The target is a DksA C4-type domain-containing protein from Desulfovibrionaceae.

Target sequence: MSKKNLHATNFRKVLELFHDGRERDAESLLRIIQEDYLNMYEENKELRSQIKEVAEILDLAECMEFDGQKYWIDEDNEKTGPYCQVCYDRDGVLIRLQERAKHWECYSCQNLFVKMSTGNIIHKSRPKKESKPLLRLFS

Starting minibinder: SREEERRLFRWLRSAVEEDVEVLQYALERIREYRREAAEGRPGGQPMLDALNEIARVLRRAFPALQ

Predicted complex (target, then binder):
Amino acid sequence: MSKKNLHATNFRKVLELFHDGRERDAESLLRIIQEDYLNMYEENKELRSQIKEVAEILDLAECMEFDGQKYWIDEDNEKTGPYCQVCYDRDGVLIRLQERAKHWECYSCQNLFVKMSTGNIIHKSRPKKESKPLLRLFS
Amino acid sequence: SREEERRLFRWLRSAVEEDVEVLQYALERIREYRREAAEGRPGGQPMLDALNEIARVLRRAFPALQ
Repeated sequence: MSKKNLHATNFRKVLELFHDGRERDAESLLRIIQEDYLNMYEENKELRSQIKEVAEILDLAECMEFDGQKYWIDEDNEKTGPYCQVCYDRDGVLIRLQERAKHWECYSCQNLFVKMSTGNIIHKSRPKKESKPLLRLFS
Repeated sequence: SREEERRLFRWLRSAVEEDVEVLQYALERIREYRREAAEGRPGGQPMLDALNEIARVLRRAFPALQ
């Protein structure tokens, strides 16, 4: 069993060392406490940022659909898009495709996507309305 | 208060370590899938399926997210 957790009592020990006239020892302990506190603070801040990033990625993916070529976003029965598959798969970036006469074009990666016939519509009737967004619960 | 501060530090350390394991899993899986897609493996529906599976893992690990 480790007894090395000094954070909660460490400031009291610093004061005790000063009271005992051990000023160099008090200063050394204070520097250790300060460094540990700053490291913990920075680590917590970074982890909270990573939580937000992961939640945003996963919440977005729950609203996304793939039509065999490109992505669409379906929120509240409003479907937007299409978005470039290559940019999303590779970089996680949604780039709106630009419609041309015979294809869709991604201005970011220059890929082209052939326009689909109306007969290739994926029948998807699964509702996904009962889960809370991860971002809301983590914030 | 020093006692309250000590409890806060212990709670933060424990919560952070547990969250780090789950979050590192999720983040590394996302990065792996994107790296594989950049190397030519299929994306699209497999990508969405993988991301949604990761979300299910997170929801099980954090019941308050239900």

Nothing here is measured in a laboratory: the structures and the effect of every change are computed predictions.

The short version for the first variant, R2M, L23F, R34M and A38R: likely much worse binding than the starting design, its parent. In the parent, binder Leu23 rests on target Ile51, while binder Arg34 hydrogen-bonds to the target's Tyr88 backbone and, like neighbouring Ala38, meets target Arg90. Methionine cannot make that bond, which may matter, but the variant has no reliable pose to inspect.

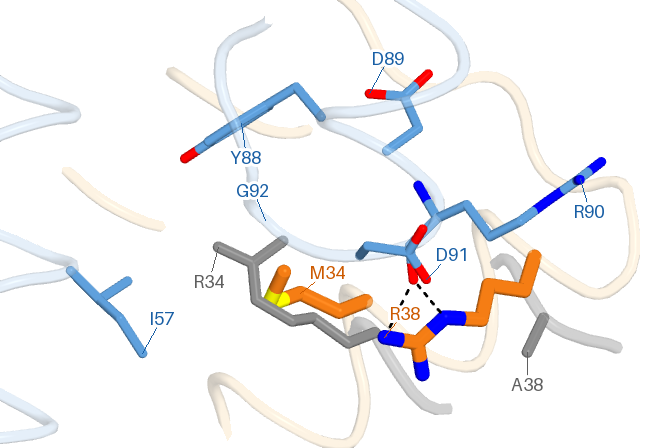
R34M and A38R near target Tyr88, Asp89 and Arg90, with old side chains gray, new ones orange and target residues blue. Only one of the repeated predictions is pictured each time, with dashes for its possible hydrogen bonds; some don't hold up in repeat predictions, and the text doesn't count them.

The verdict on E4R, E36A, Q45E and A64E is sharply reduced predicted binding. Of these binder positions, only Gln45 in helix 3 reaches the target, grazing its Phe66. No dependable pose emerges, and the old contacts do not explain the loss.

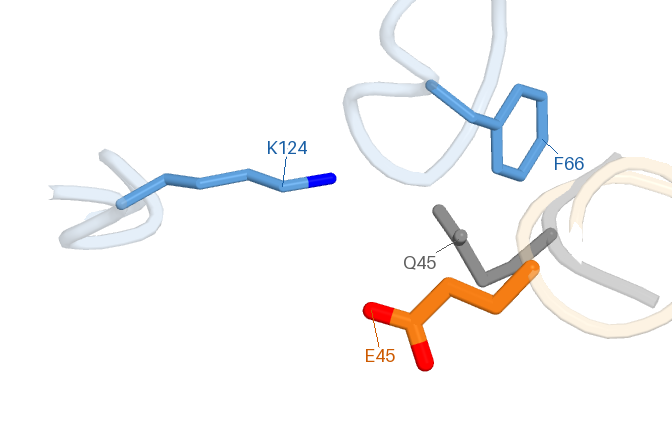
Q45E, overlaid on the parent's pose, near target Phe66 and Lys124.

As a result of R13Q and A37K, predicted affinity decreases steeply. Binder Arg13 has no steady partner, but Ala37 in helix 2 sits against target Asp89. Lysine may be too bulky there despite its complementary charge, though the variant cannot be placed with confidence.

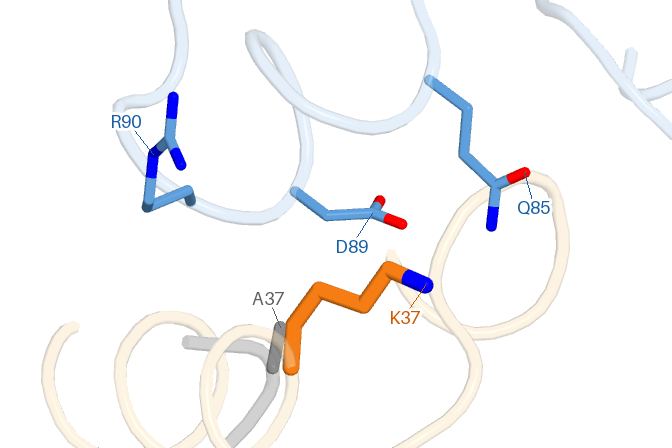
A37K, overlaid on the parent's pose, near target Gln85, Asp89 and Arg90.

The short version for R13Y and G43L: likely no change in binding, so the parent stays. Binder Tyr13 finds target Lys3, and loop residue 43 turns a glancing contact into a backbone hydrogen bond with target Asp89. The pose shifts, and the added contacts bring no clear benefit.

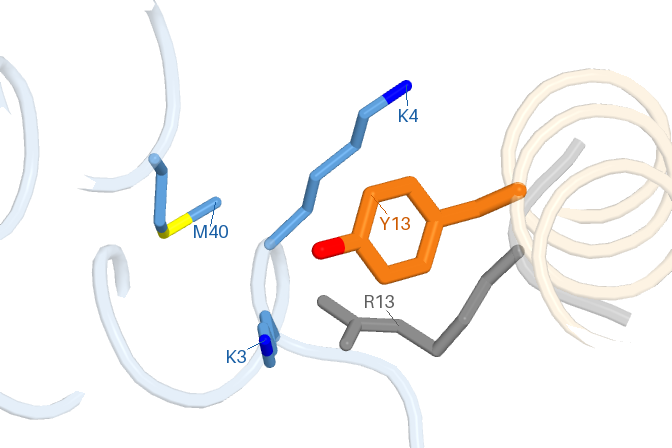
R13Y near target Lys3, Lys4 and Met40, with the parent overlaid on the new pose.

The verdict on L23D and Q24E is greatly reduced predicted binding. In the parent's helix 2, Leu23 covers target Ile51 and Gln24 hydrogen-bonds to target Gln50. Placing acids beside a hydrophobic patch is plausibly costly, but there is no trustworthy pose to confirm it.

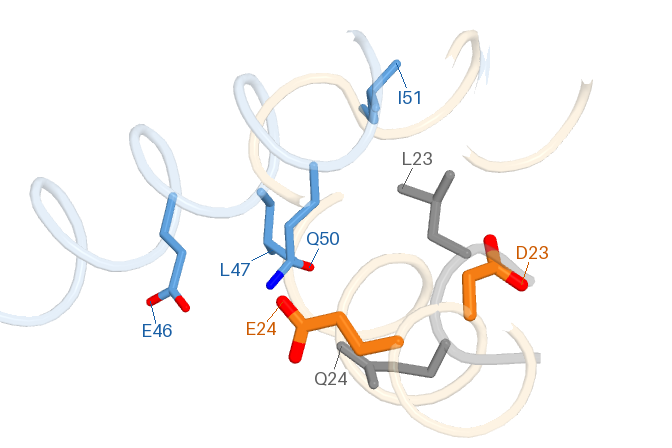
L23D and Q24E, overlaid on the parent's pose, near target Gln50 and Ile51.

As a result of E4S, E5T, P42L and N52H, predicted affinity increases, and this variant becomes the parent. In binder helix 3, Asn52 only brushes target Ala61 and Glu62; the larger histidine lies against both and hydrogen-bonds to that alanine's backbone. In the shifted pose, binder Leu42 grazes target Asp89, while binder Ser4 and Thr5 make no lasting contact. The histidine is a plausible contributor, but it is not tested alone.

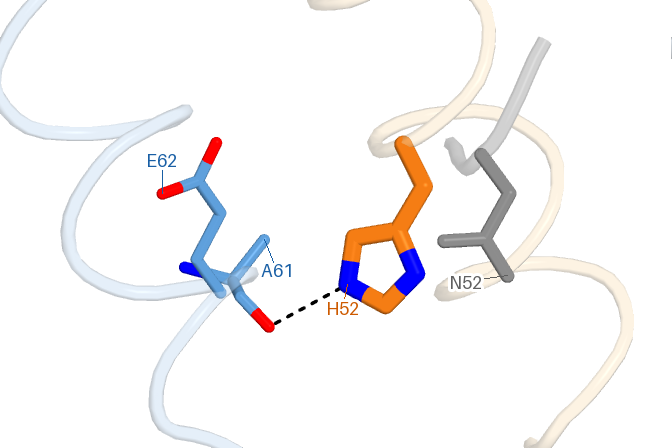
N52H beside target Ala61 and Glu62, with the parent overlaid on the new pose.

The short version for M47V and L51F: likely much worse binding. Binder residue 47 still meets target Asp89. Binder Leu51 fits among target Leu58, Ala61 and Tyr88, whereas phenylalanine trades Tyr88 for Ile57. Binder Arg34 also loses its packing against target Tyr88 and Arg90, suggesting that reshaping this face of helix 3 unseats helix 2.

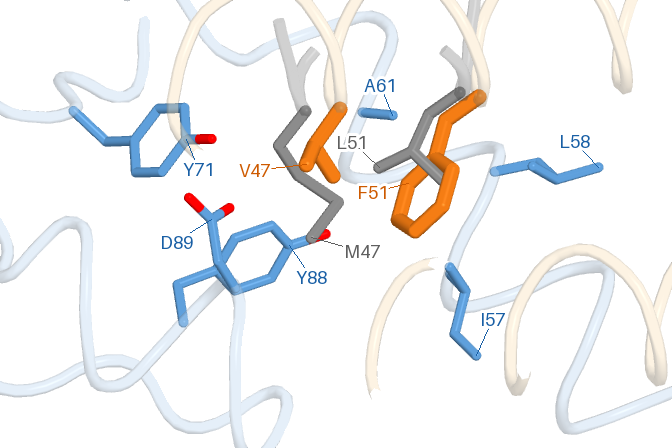
L51F and M47V among target Ile57, Leu58, Ala61, Tyr88 and Asp89.

The verdict on R34Y, L42V, Q45L and R59E is severely reduced predicted binding, with no reliable pose. The parent's Arg34 hydrogen-bonds to the backbones of target Tyr88 and Asp89, and its Arg59 forms a salt bridge with target Glu62. Losing the arginines probably matters more than altering the light contacts of binder Leu42 and Gln45.

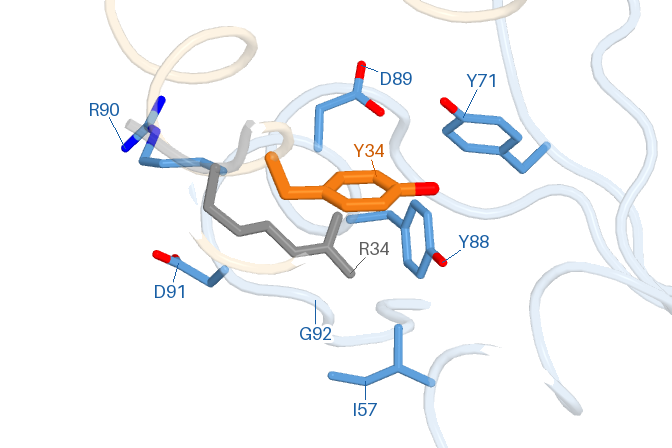
R34Y, overlaid on the parent's pose, near target Tyr88, Asp89 and Arg90.

As a result of F9Y and S14R, predicted affinity increases, and both swaps pass into the parent. Binder Phe9 has no steady contact, but tyrosine lies against target Ile51 and Lys52, a mixed surface that may suit a ring with a polar tip. Helix 1 engages as the pose shifts: binder Leu8 meets target Leu58 and Asp59, and the binder's Ser1 backbone bonds to target Glu75. Binder Val20 and Gln24 lose their contacts. Binder Arg14 has no steady partner, though it could help indirectly.

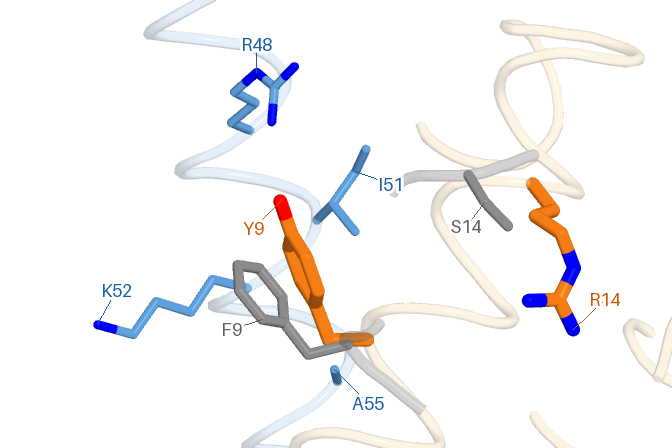
F9Y and S14R with target Arg48, Ile51, Lys52 and Ala55.

The short version for L23N and E36L: likely worse binding. Binder Leu23 spans target Gln50 and Ile51, while asparagine keeps only Ile51, presumably a poor partner for a polar amide. Binder position 36 stays out of the interface. The pose moves, breaking the parent's N-terminal contacts, which join its Ser1, Ser4 and Thr5 to target Glu75, Asp59 and Glu56, respectively.

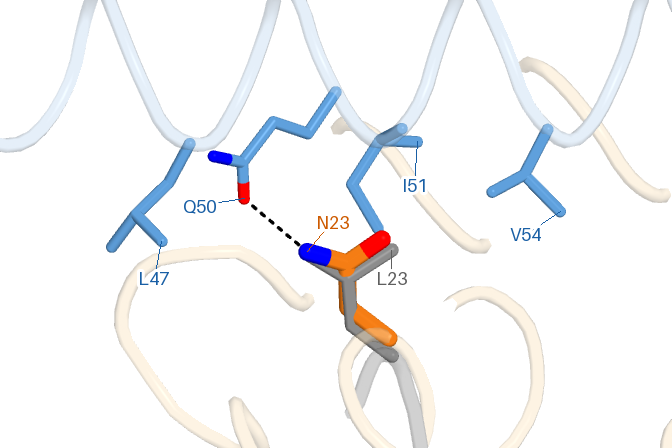
L23N near target Leu47, Gln50, Ile51 and Val54.

The verdict on V16L and A61V is reduced predicted binding. Val16 in binder helix 1 sits on target Ile51, but leucine merely skims target Asn44, and binder Ser4, Thr5 and Leu8 lose contacts. The longer side chain may not fit, although an indirect effect from binder position 61, outside the interface, remains possible.

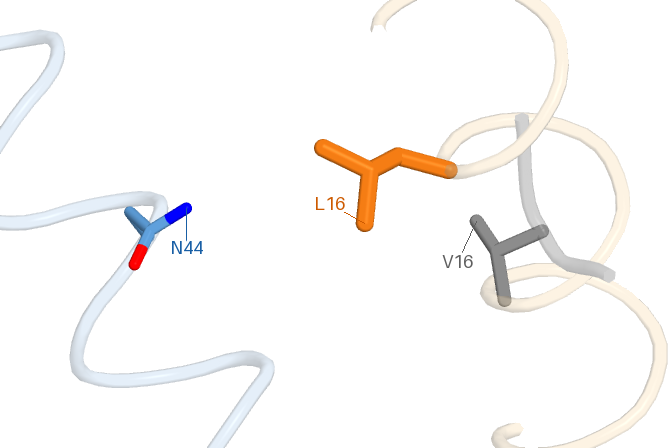
V16L near target Asn44, with the parent overlaid on the new pose.

As a result of L23E and L58W, predicted affinity decreases sharply. Binder Glu23 still meets target Gln50 and Ile51, now bringing a charge to them. Binder residue 58, formerly at the fringe, spreads across target Ile51, Val54 and Leu58. The pose shifts and N-terminal contacts break, so the large ring may act as a wedge.

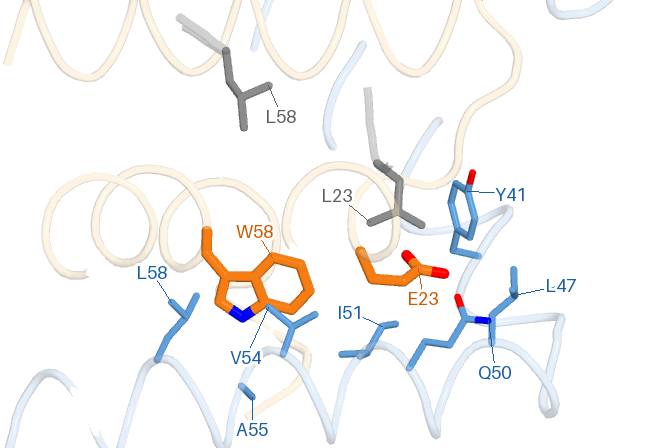
L23E and L58W near target Gln50, Ile51, Val54 and Leu58, with the parent overlaid on the new pose.

The short version for D19A and R41Q: likely much worse binding. Neither binder loop residue has a steady partner in the parent, and Ala19 only grazes target Leu47. N-terminal contacts are lost, perhaps because the loops help position the helices; the local contacts offer no explanation.

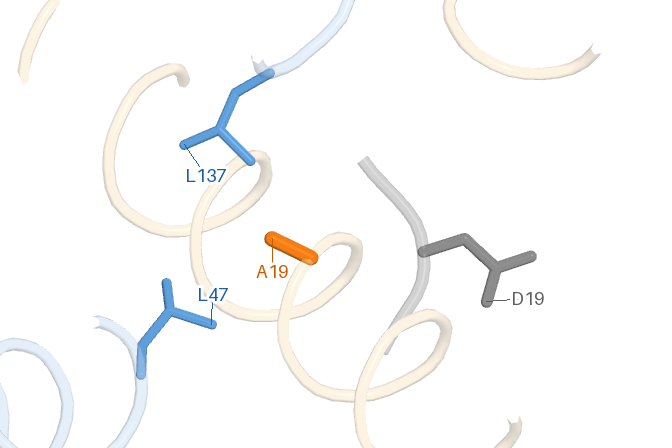
D19A near target Leu47 and Leu137, with the parent overlaid on the new pose.

The verdict on L8I and E36K is essentially unchanged predicted binding, and neither swap is kept. Binder residue 8 retains target Ala55 and Asp59 and exchanges target Leu58 for Phe138, one hydrophobic partner for another. Binder Lys36, like the glutamate it replaces, makes no lasting contact.

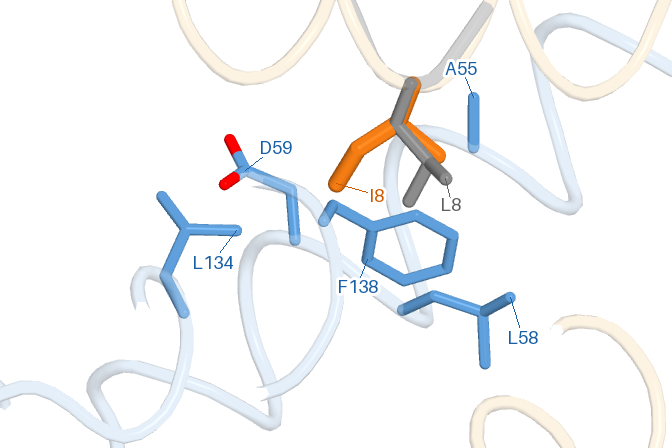
L8I near target Ala55, Leu58, Asp59 and Phe138, with the parent overlaid on the new pose.

As a result of Y25H and Y33E, predicted affinity falls steeply. Neither tyrosine of binder helix 2 steadily touches the target. In the shifted pose, binder His25 reaches target Leu137, but binder Arg34 no longer rests against target Tyr88. The tyrosines may support the binder's own fold, which these contacts cannot establish.

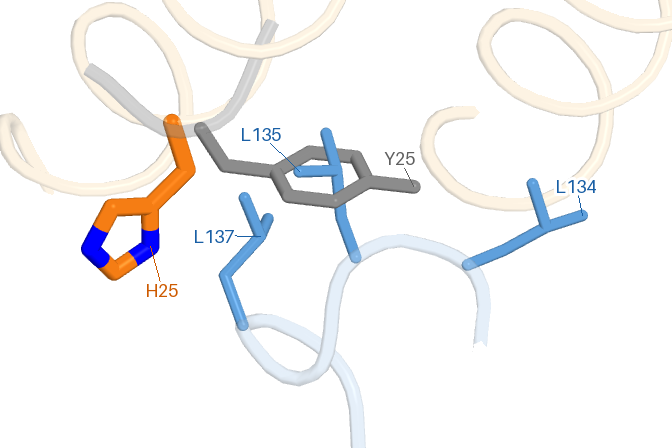
Y25H near target Leu134, Leu135 and Leu137.

The short version for Y9F, L23T, A55N and V57N: likely worse binding. Binder Thr23 keeps leucine's partners, binder Asn55 gains target Leu58 and a hydrogen bond to Glu62, and binder Asn57 stays clear. However, binder Phe9 leaves target Ile51 and Lys52 for Phe11 and Leu30, and N-terminal contacts break. This fits a role for the tyrosine hydroxyl without isolating it.

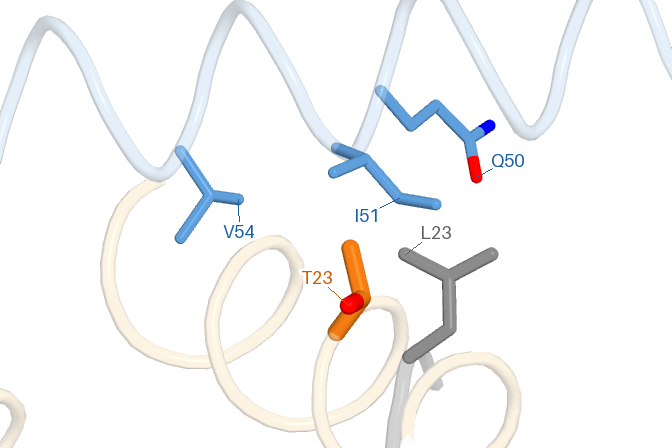
L23T near target Gln50, Ile51 and Val54, with the parent overlaid on the new pose.

The verdict on E21K and A55P is reduced predicted binding. Neither binder position has a steady partner in the parent, and Lys21 gains none. Binder Pro55 meets target Leu134, but N-terminal contacts are lost. Proline lacks a backbone amide hydrogen and may distort helix 3.

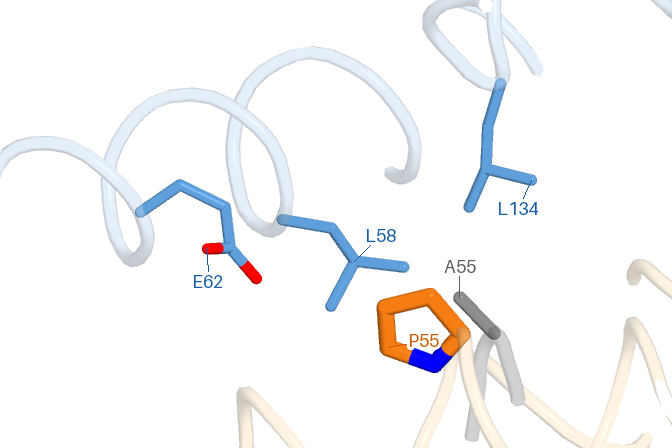
A55P near target Leu58, Glu62 and Leu134, with the parent overlaid on the new pose.

As a result of S4T, E21Y, L23Q and Y25P, predicted affinity decreases greatly. Binder Thr4 loses serine's hydrogen bond to target Asp59, and binder Gln23 keeps target Ile51 but not Gln50. Binder positions 21 and 25 remain outside the interface, though proline could kink helix 2.

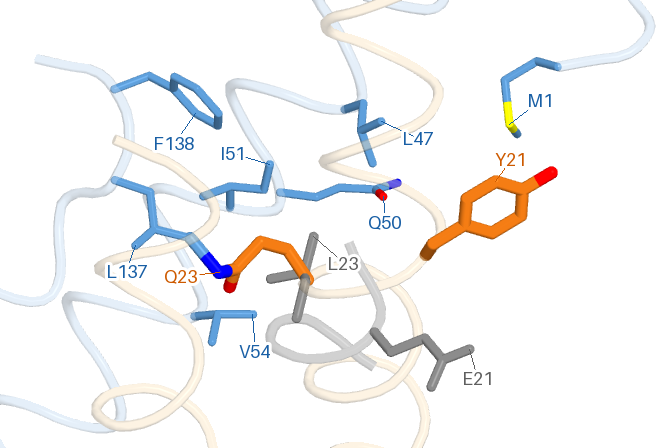
L23Q and E21Y with target Leu47, Gln50, Ile51 and Val54.

The short version for G43L and L48F: likely much worse binding, with no dependable pose. The parent's Leu48 in helix 3 nestles among target Met64, Glu65 and Tyr71. Because G43L, at a lightly touching loop position, is tolerated alongside R13Y in an earlier parent, suspicion falls on phenylalanine crowding that niche.

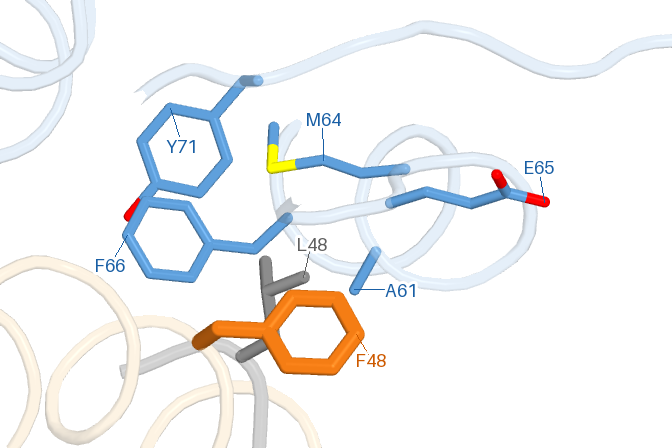
L48F among target Met64, Glu65, Phe66 and Tyr71.

The best design is the ninth variant, which carries E4S, E5T, F9Y, S14R, P42L and N52H. Its interface is confidently modelled, and it is predicted to bind far better than the starting design.

Final sequence: SRESTRRLYRWLRRAVEEDVEVLQYALERIREYRREAAEGRLGGQPMLDALHEIARVLRRAFPALQ

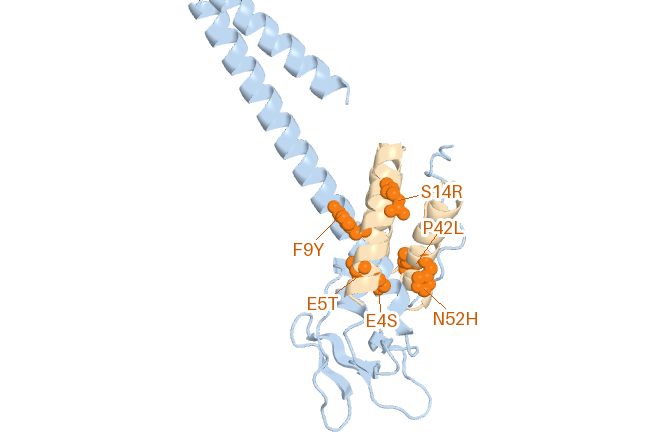
The final complex, with the target pale blue, the binder pale orange and side chains that differ from the start as orange spheres.

The predictions favor a binder that covers the target's helical strip of Ile51, Val54, Ile57 and Leu58 with mostly aliphatic side chains, here the binder's Leu8, Leu12, Val16, Leu23, Leu27, Ile30 and Ile54, joined by Tyr9. Isoleucine also appears acceptable at position 8. At the binder's N-terminus, the small hydroxyl-bearing Ser4 and Thr5 hydrogen-bond to target Asp59. Around target Tyr88 and Asp89, the favored binder has an arginine at 34 to bond to the backbone, a small Ala37, a flexible Met47 and a leucine at 51. Binder Leu48 fills the niche by target Tyr71, and binder His52 both packs and hydrogen-bonds at target Ala61.

The predictions disfavor polar or charged residues at binder position 23, bulkier ones at 16, 37, 48, 51 and 58, replacing Arg34, and prolines within helices. Even residues without steady contacts, such as the binder's Asp19, Tyr25, Tyr33 and Arg41, call for caution. Every variant combines swaps, so each single-position preference remains an inference.